The target is an acyl carrier protein from Actinomycetes, or possibly one domain of it. The site centers on the helical stretch from Glu70 to Ala81, where small and hydrophobic side chains lie between two glutamates, Glu70 and Glu80. Helical Glu3 and the loop residues Val62, Pro65 and Ala83 lie around its edges.

The target sequence is: MTEAEVRERVSALVLDAAPVKTPAADGSLDLGGDLGYDSLGREELAALLEDEFAGLRIPDGVFVPRTLGEVEALVLGLLEASA

The binder is a nanobody, which starts as: QVQLVESGGGLVQAGDSLRLSCAASGRSSHLNMMAWFRQAPGKEREFVAAINLVSRSTYYADSVRGRFTISKDNAKNTVNLRMNSLKSEDTAIYYCAATYVFIPPEDLVPESFDYWGQGTQVTVSS

The predicted pose of the binder on its target:
Amino acid sequence: MTEAEVRERVSALVLDAAPVKTPAADGSLDLGGDLGYDSLGREELAALLEDEFAGLRIPDGVFVPRTLGEVEALVLGLLEASA
Amino acid sequence: QVQLVESGGGLVQAGDSLRLSCAASGRSSHLNMMAWFRQAPGKEREFVAAINLVSRSTYYADSVRGRFTISKDNAKNTVNLRMNSLKSEDTAIYYCAATYVFIPPEDLVPESFDYWGQGTQVTVSS
């Protein structure tokens, strides 16, 4: 899976699950302020990402990205760590 | 595997400046946090500075704020620490650290980082 494919799947999942719907992906979108995620919503998002990507494990306490772009970067980093 | 290599340490006089560099190689394309720690003789390794490689947000220990600057070289997986107005208290081995995750400011401790360099000695004489 390419970096671009990972970013696309992450963006689609994050925007689809978001409490506030946004028509276009933008890496600067704030999970809380723009997309409406609270702390429970962030925990649920982490679980959805683990289900979406085989072998992805998000350790407790590390799902702290603020923006969509940081969620993408976190997933890419964790997949690279396991490769 | 990520390899971190520090450079730029040395012996200087109080008031001098130094620039440390940390080069990341191996599986380093998606590192998300890099940091500098230091360890003086008989003391525990302590946080100095960190950078979020995505947002470029920077974080500093109170003892170095205003004197040290952490930055990323856009052309490389290289992070620099510019150290101005050096004091004898800054004498230590300086270690580069990195991880694939994001670390909040309250957790900038050695246990949060997965990869470490060998260290470079900085000695500040009066």
């Amino acid at each position: 899976m390419t970096e671009a494919e990972v970013r696309e799947r992450v963006s689609a999942l994050v925007l689809d699950a978001a409490p506030v719907k946004t028509p276009a992906a933008d890496g600067s979108l704030d999970l809380g302020g723009d997309l409406g995620y609270d702390s429970l919503g962030r925990e649920e998002l982490a679980a959805l990402l683990e289900d979406e990507f085989a072998g992805l494990r998000i350790p407790d306490g590390v799902f702290v990205p603020r923006t969509l772009g940081e969620v993408e970067a976190l997933v890419l980093g964790l997949l690279e760590a396991s490769a | 595997q990520v390899q971190l290599v520090e450079s730029g340490g040395g012996l200087v006089q109080a008031g001098d400046s130094l620039r440390l560099s940390c080069a990341a190689s191996g599986r380093s394309s998606h590192l998300n946090m890099m940091a500098w720690f230091r360890q003086a003789p008989g003391k525990e390794r302590e946080f100095v500075a960190a950078i979020n490689l995505v947002s470029r947000s920077t974080y500093y220990a109170d003892s170095v704020r205003g004197r040290f600057t952490i930055s990323k070289d856009n052309a490389k997986n290289t992070v620099n620490l510019r150290m101005n107005s050096l004091k004898s208290e800054d004498t230590a081995i300086y270690y580069c650290a990195a991880t694939y995750v994001f670390i909040p400011p309250e957790d900038l401790v050695p246990e949060s980082f997965d990869y470490w360099g060998q260290g470079t000695q900085v000695t500040v004489s009066s």

Numbering runs sequentially along each chain and follows no antibody scheme. All structures and binding effects here come from computation, not from laboratory measurement. Initially, CDR1 gathers around the target's Glu80, CDR2 meets Glu70, and CDR3 covers the hydrophobic surface between them. Each mutant is built on and compared with the reference, the best design so far.

The Arg27→Thr/Phe102→Ser mutant is predicted to bind far less avidly than the reference. In the starting design, CDR1's Arg27 hydrogen-bonds to the backbone of target Ala83, while CDR3's Phe102 rests against target Pro65, Glu70 and Leu74. The mutant has no reliable pose. Both replacements are shorter and could leave gaps, but their effects cannot be separated.

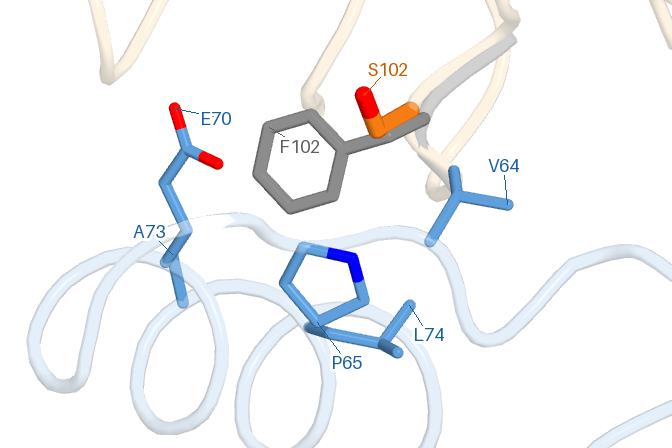
Phe102→Ser laid onto the reference pose near target Pro65, Glu70 and Leu74, with the old side chain gray, the new one orange and target residues blue. In every panel, a dashed line is a polar contact in that particular model; the text goes by what most predictions agree on, which may be fewer bonds.

Carrying Asn32→Gly/Phe102→Leu, the nanobody is probably a much weaker binder. Asn32 in CDR1 lies against target Ala73 and hydrogen-bonds to its backbone, which glycine has no side chain to do. Leucine keeps position 102 hydrophobic but gives up the flat ring. Either loss might explain why no convincing complex emerges.

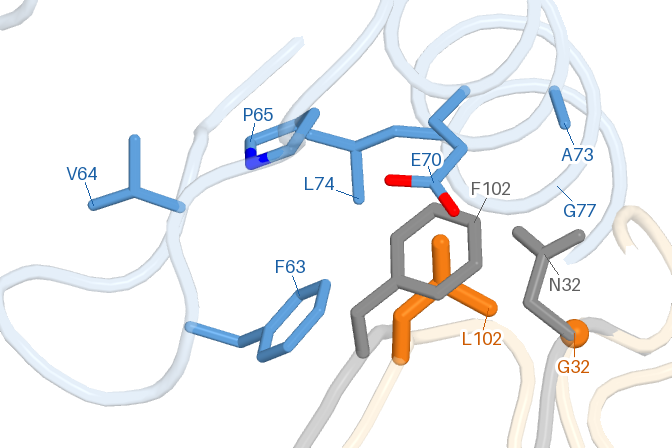
Asn32→Gly/Phe102→Leu near target Glu70, Ala73 and Leu74.

Following Arg27→Gln, the nanobody is predicted to bind as tightly as the reference. Glutamine gives up some packing against target Ala83 but keeps the hydrogen bond to its backbone and the contact with Glu80. A positive charge thus seems dispensable here, and Arg27 stays.

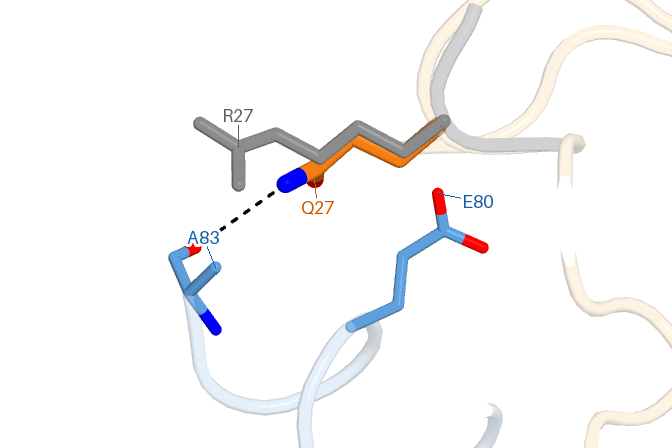
Arg27→Gln beside target Glu80 and Ala83.

The Ser29→Asn/Asn32→Ile mutant is expected to bind far less avidly. Ser29 in CDR1 bonds to target Glu80 through its own backbone, something asparagine could also do. Isoleucine cannot reproduce Asn32's hydrogen bond to target Ala73, making it the likelier culprit, though this remains an inference without a dependable pose.

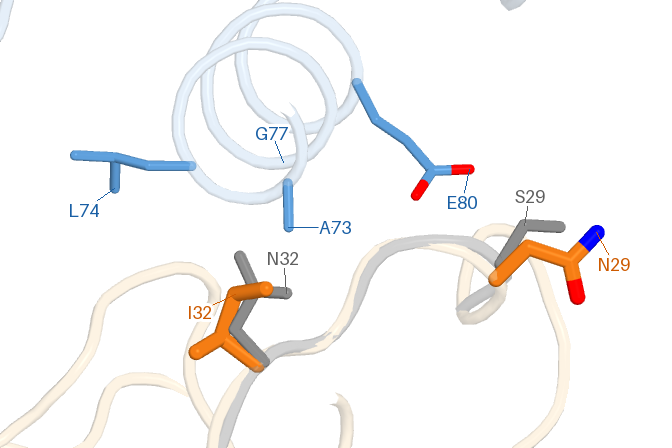
Ser29→Asn/Asn32→Ile laid onto the reference pose near target Ala73 and Glu80.

With Tyr100→Glu, the nanobody is probably a much weaker binder. The CDR3 tyrosine lies over target Gly77, Glu80 and Ala81, where glycine's lack of a side chain leaves room for a ring. Glutamate removes that ring and would bring a negative charge close to Glu80, which may be why the model cannot settle on a complex.

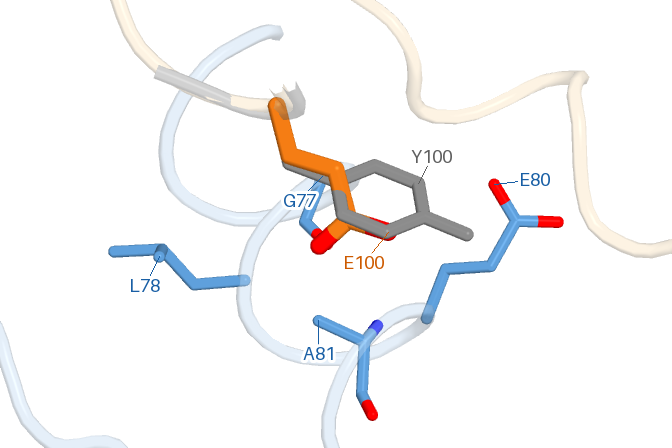
Tyr100→Glu laid onto the reference pose near target Gly77, Glu80 and Ala81.

Following Arg27→Lys, the nanobody is predicted to bind more tightly, and this mutant becomes the reference. Lysine keeps the contact with target Glu80 and the hydrogen bond to the Ala83 backbone, while losing arginine's packing on Ala83. A flexible amine suits this acidic corner, but glutamine makes the same contacts, so they do not explain the gain.

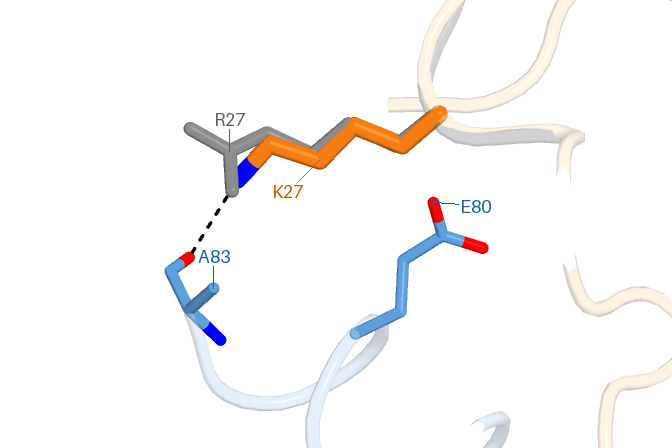
Arg27→Lys beside target Glu80 and Ala83.

The His30→Pro mutant is expected to bind far less avidly than the new reference. His30 in CDR1 touches target Glu3, Leu76 and Glu80, and its backbone hydrogen-bonds to Glu80. Proline lacks both the imidazole and a backbone NH, and it constrains the loop. Any of these could account for the absence of a credible pose.

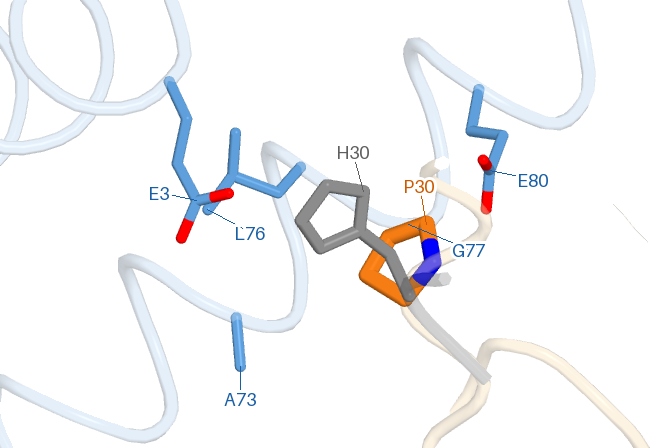
His30→Pro laid onto the reference pose near target Glu3, Leu76 and Glu80.

Carrying Ser28→Asp/Leu31→Gly, the nanobody is probably a much weaker binder. Both original CDR1 residues only graze target Glu80, yet the mutant cannot be placed with confidence. Aspartate may repel that glutamate, and glycine may loosen the loop.

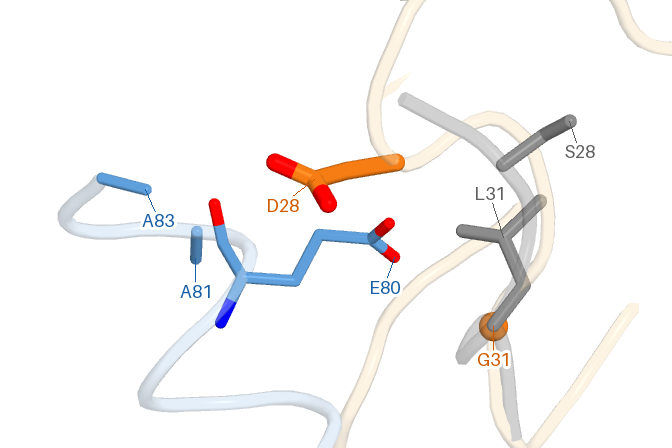
Ser28→Asp/Leu31→Gly laid onto the reference pose near target Glu80, Ala81 and Ala83.

Following Ser29→Gln/Asn52→Ile, the nanobody is predicted to bind less tightly. Gln29 preserves the backbone bond to target Glu80. In CDR2, isoleucine loses Asn52's hydrogen bond to target Glu70, and neighboring Val54 no longer packs against that glutamate. The binder's Phe102 does contact target Pro65 here. The loosened hold on Glu70 is the natural suspect, although neither substitution is tested alone.

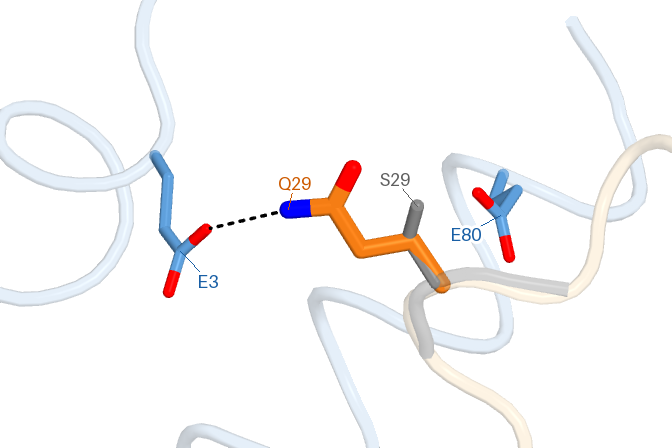
Ser29→Gln beside target Glu3 and Glu80.

The Tyr100→His mutant is predicted to bind more avidly, and it becomes the reference, retaining Lys27. Histidine covers target Gly77, Glu80 and Ala81 as tyrosine did and adds a hydrogen bond to Glu80. Next door, the binder's Val101 packs against target Leu78, as in the starting design. The benefit plausibly comes from a ring that also carries a well-placed donor.

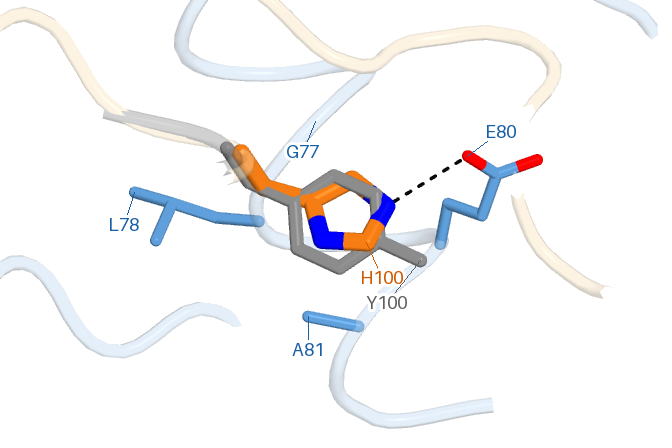
Tyr100→His against target Gly77, Leu78, Glu80 and Ala81.

With His100→Asn, the nanobody is probably a much weaker binder. Asparagine can donate hydrogen bonds too, but it offers less surface to lay over target Gly77 and Ala81, and no trustworthy pose results. Since tyrosine and histidine work in the models while glutamate and asparagine do not, the ring appears to be the main requirement.

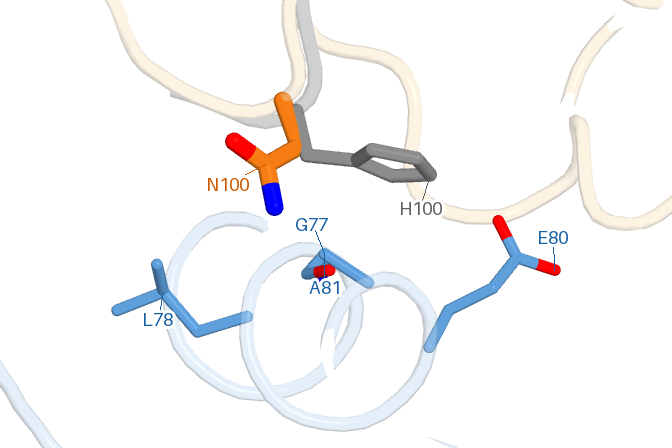
His100→Asn laid onto the reference pose near target Gly77, Glu80 and Ala81.

Following Ser29→Arg, the nanobody is expected to bind about as tightly as the reference. Arginine keeps the backbone bond to target Glu80 and adds a salt bridge to Glu3. The cost of desolvating and ordering a long side chain may cancel that benefit. Ser29 is retained.

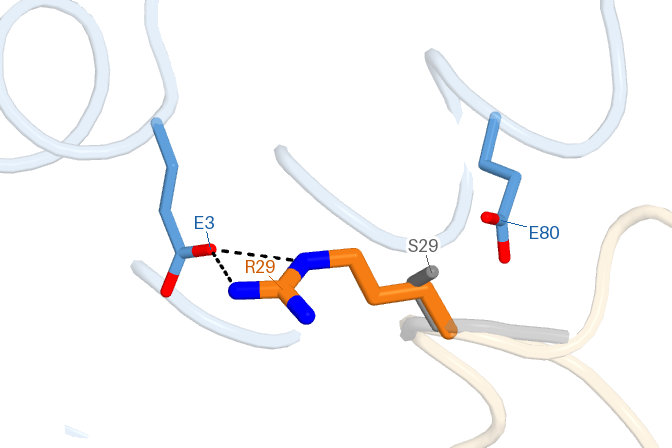
Ser29→Arg beside target Glu3 and Glu80.

The Val54→Trp mutant is predicted to bind far less avidly. The compact CDR2 valine rests against target Glu70, whereas tryptophan yields no well-defined complex. The indole may simply be too large for this edge of the interface.

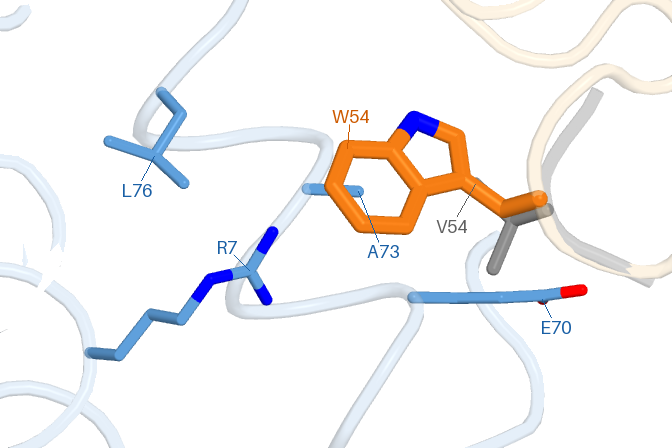
Val54→Trp laid onto the reference pose near target Arg7, Glu70, Ala73 and Leu76.

Carrying Lys27→Pro, the nanobody is probably a weaker binder. Proline still touches target Glu80 but loses the hydrogen bond to the Ala83 backbone, and a new bond from the binder's His30 to target Glu3 does not compensate. Arginine, glutamine and lysine all reach Ala83, suggesting that this link matters, though proline may also strain the loop.

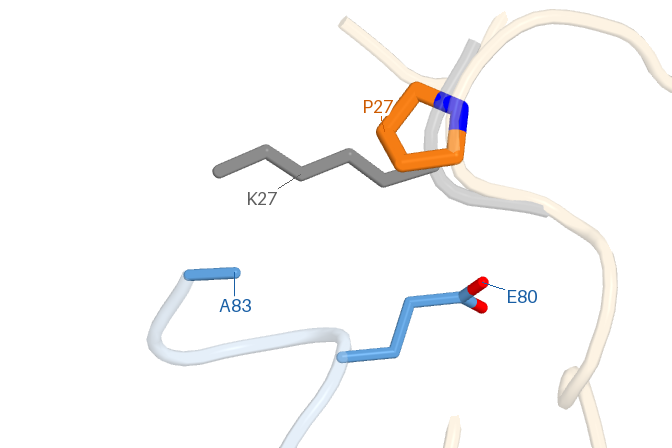
Lys27→Pro beside target Glu80 and Ala83.

Following Phe102→Lys, the nanobody is predicted to bind far less tightly. In the current reference, the phenyl ring packs against target Glu70 and Leu74. Lysine might in principle pair with Glu70, but no reliable pose forms. As a lone substitution, it suggests that covering this hydrophobic patch matters more than complementing the nearby charge.

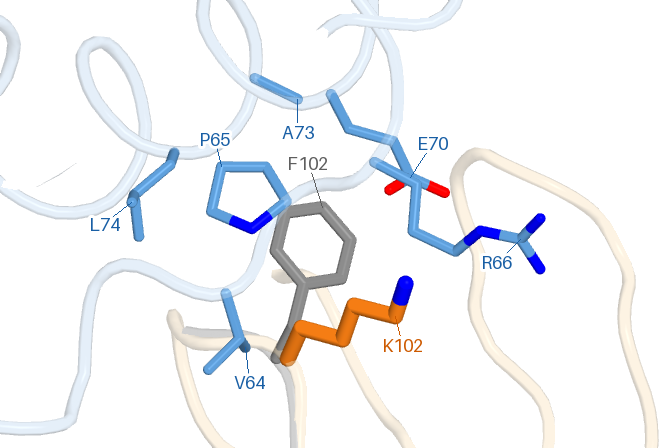
Phe102→Lys laid onto the reference pose near target Pro65, Glu70 and Leu74.

The Asn32→Ile/Val54→Met mutant is expected to bind far less avidly. Isoleucine again removes the group that hydrogen-bonds to the backbone of target Ala73, while methionine puts a longer side chain where valine met Glu70. With the complex left uncertain, neither can be singled out.

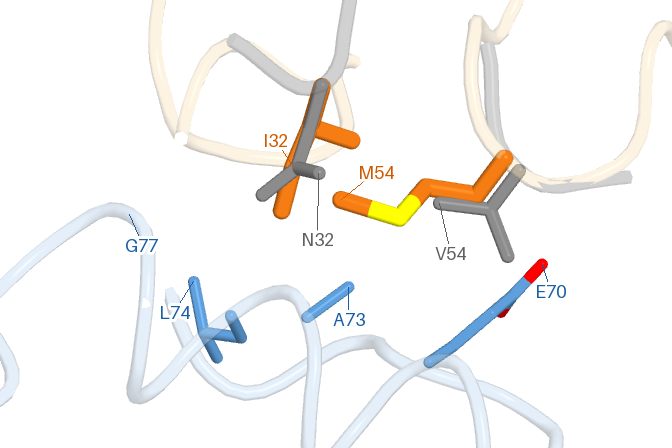
Asn32→Ile/Val54→Met laid onto the reference pose near target Glu70, Ala73 and Leu74.

With Asn32→Tyr/Phe102→His, the nanobody is probably a much weaker binder. Tyrosine is bulky for asparagine's place against target Ala73, and histidine offers Leu74 a smaller, more polar ring. Again there is no convincing pose. Every replacement of Asn32 has fared badly, but always alongside another substitution.

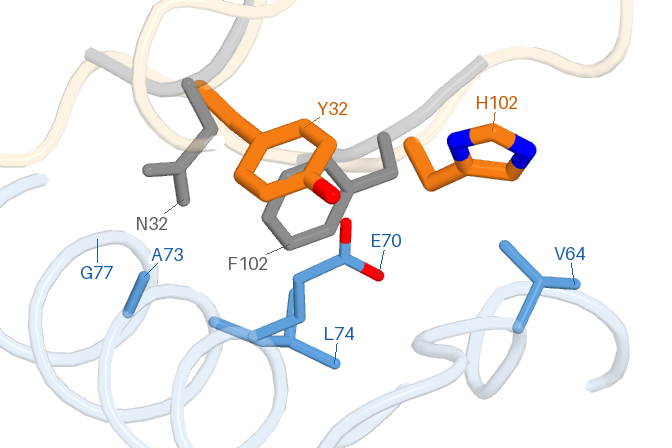
Asn32→Tyr/Phe102→His laid onto the reference pose near target Glu70, Ala73 and Leu74.

Following Ser28→Asp alone, the nanobody is expected to bind far less tightly. Serine makes only glancing contact with target Glu80, yet aspartate leaves the model without a dependable complex. Charge repulsion is a reasonable explanation, as is a change in loop shape. This substitution could account for the earlier Ser28→Asp/Leu31→Gly result, so the role of Leu31 stays open.

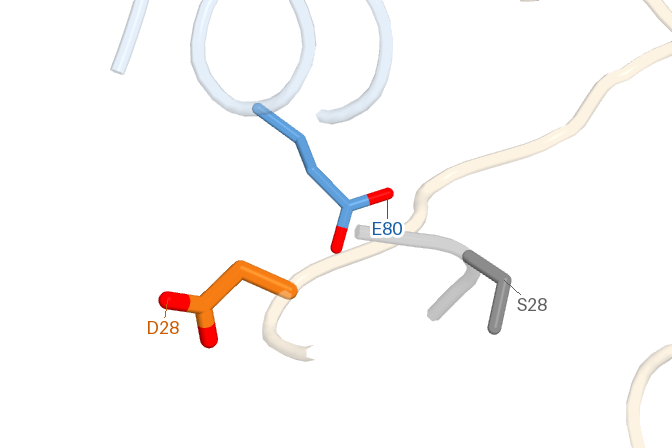
Ser28→Asp laid onto the reference pose near target Glu80.

The Pro104→Ala/Tyr115→Ser mutant is predicted to bind more avidly, and it becomes the reference. Both positions are in CDR3. Pro104 has no persistent contact with the target, Tyr115 only brushes Ala81, and neither replacement makes a lasting contact. The binder's Phe102, however, now also packs against target Ala73. The loop may settle more favorably, but the effect seems indirect and cannot be assigned to either substitution.

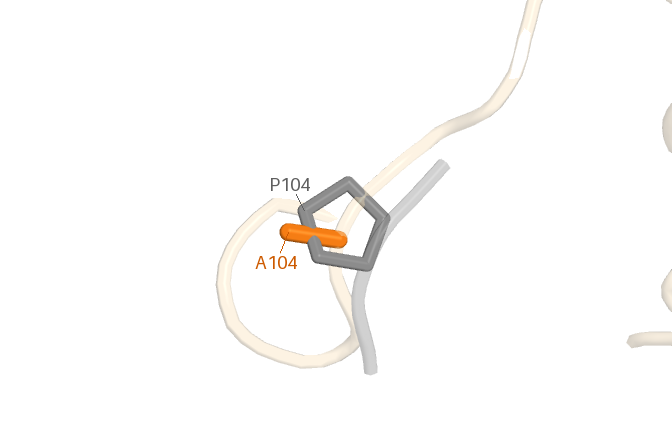
Pro104→Ala, with no target residue close enough to be drawn.

This design is the best overall, combining Arg27→Lys, Tyr100→His, Pro104→Ala and Tyr115→Ser. Its interface is modelled with confidence, and it is predicted to bind far better than the starting nanobody.

Its sequence is: QVQLVESGGGLVQAGDSLRLSCAASGKSSHLNMMAWFRQAPGKEREFVAAINLVSRSTYYADSVRGRFTISKDNAKNTVNLRMNSLKSEDTAIYYCAATHVFIAPEDLVPESFDSWGQGTQVTVSS

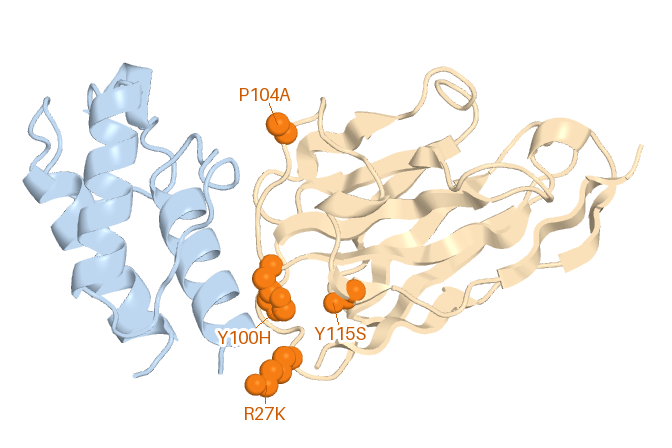
The final complex, with the target pale blue, the binder pale orange and the side chains that differ from the start shown as orange spheres.

For this target, the predictions favor a binder that covers the hydrophobic helix face and offers hydrogen bonds to the glutamates at either end. Around target Glu80, they favor a long donor at binder position 27, preferably lysine, to reach the Ala83 backbone, along with His30 and the backbone bonds from positions 29 and 30. Position 100 wants a ring over target Gly77 and Ala81, best of all histidine, which also bonds to Glu80.

Farther along, the binder's Val101 covers target Val62, Leu74 and Leu78, though it is never varied, and Phe102 supplies a hydrophobic ring against Glu70, Ala73 and Leu74. Compact Val54 suits the edge by target Glu70. The binder's Asn32 and Asn52 are worth keeping as donors to target Ala73 and Glu70, on the weaker evidence of paired substitutions. Ala104 and Ser115 are favored together, despite lying outside the contact surface.

The predictions argue against acidic residues at binder positions 28 and 100, proline at 27 or 30, tryptophan's bulk at 54, and trading the rings at 100 and 102 for non-aromatic polar side chains. Positive charge is no automatic advantage on this acidic surface, since even a new salt bridge from position 29 leaves predicted binding about the same.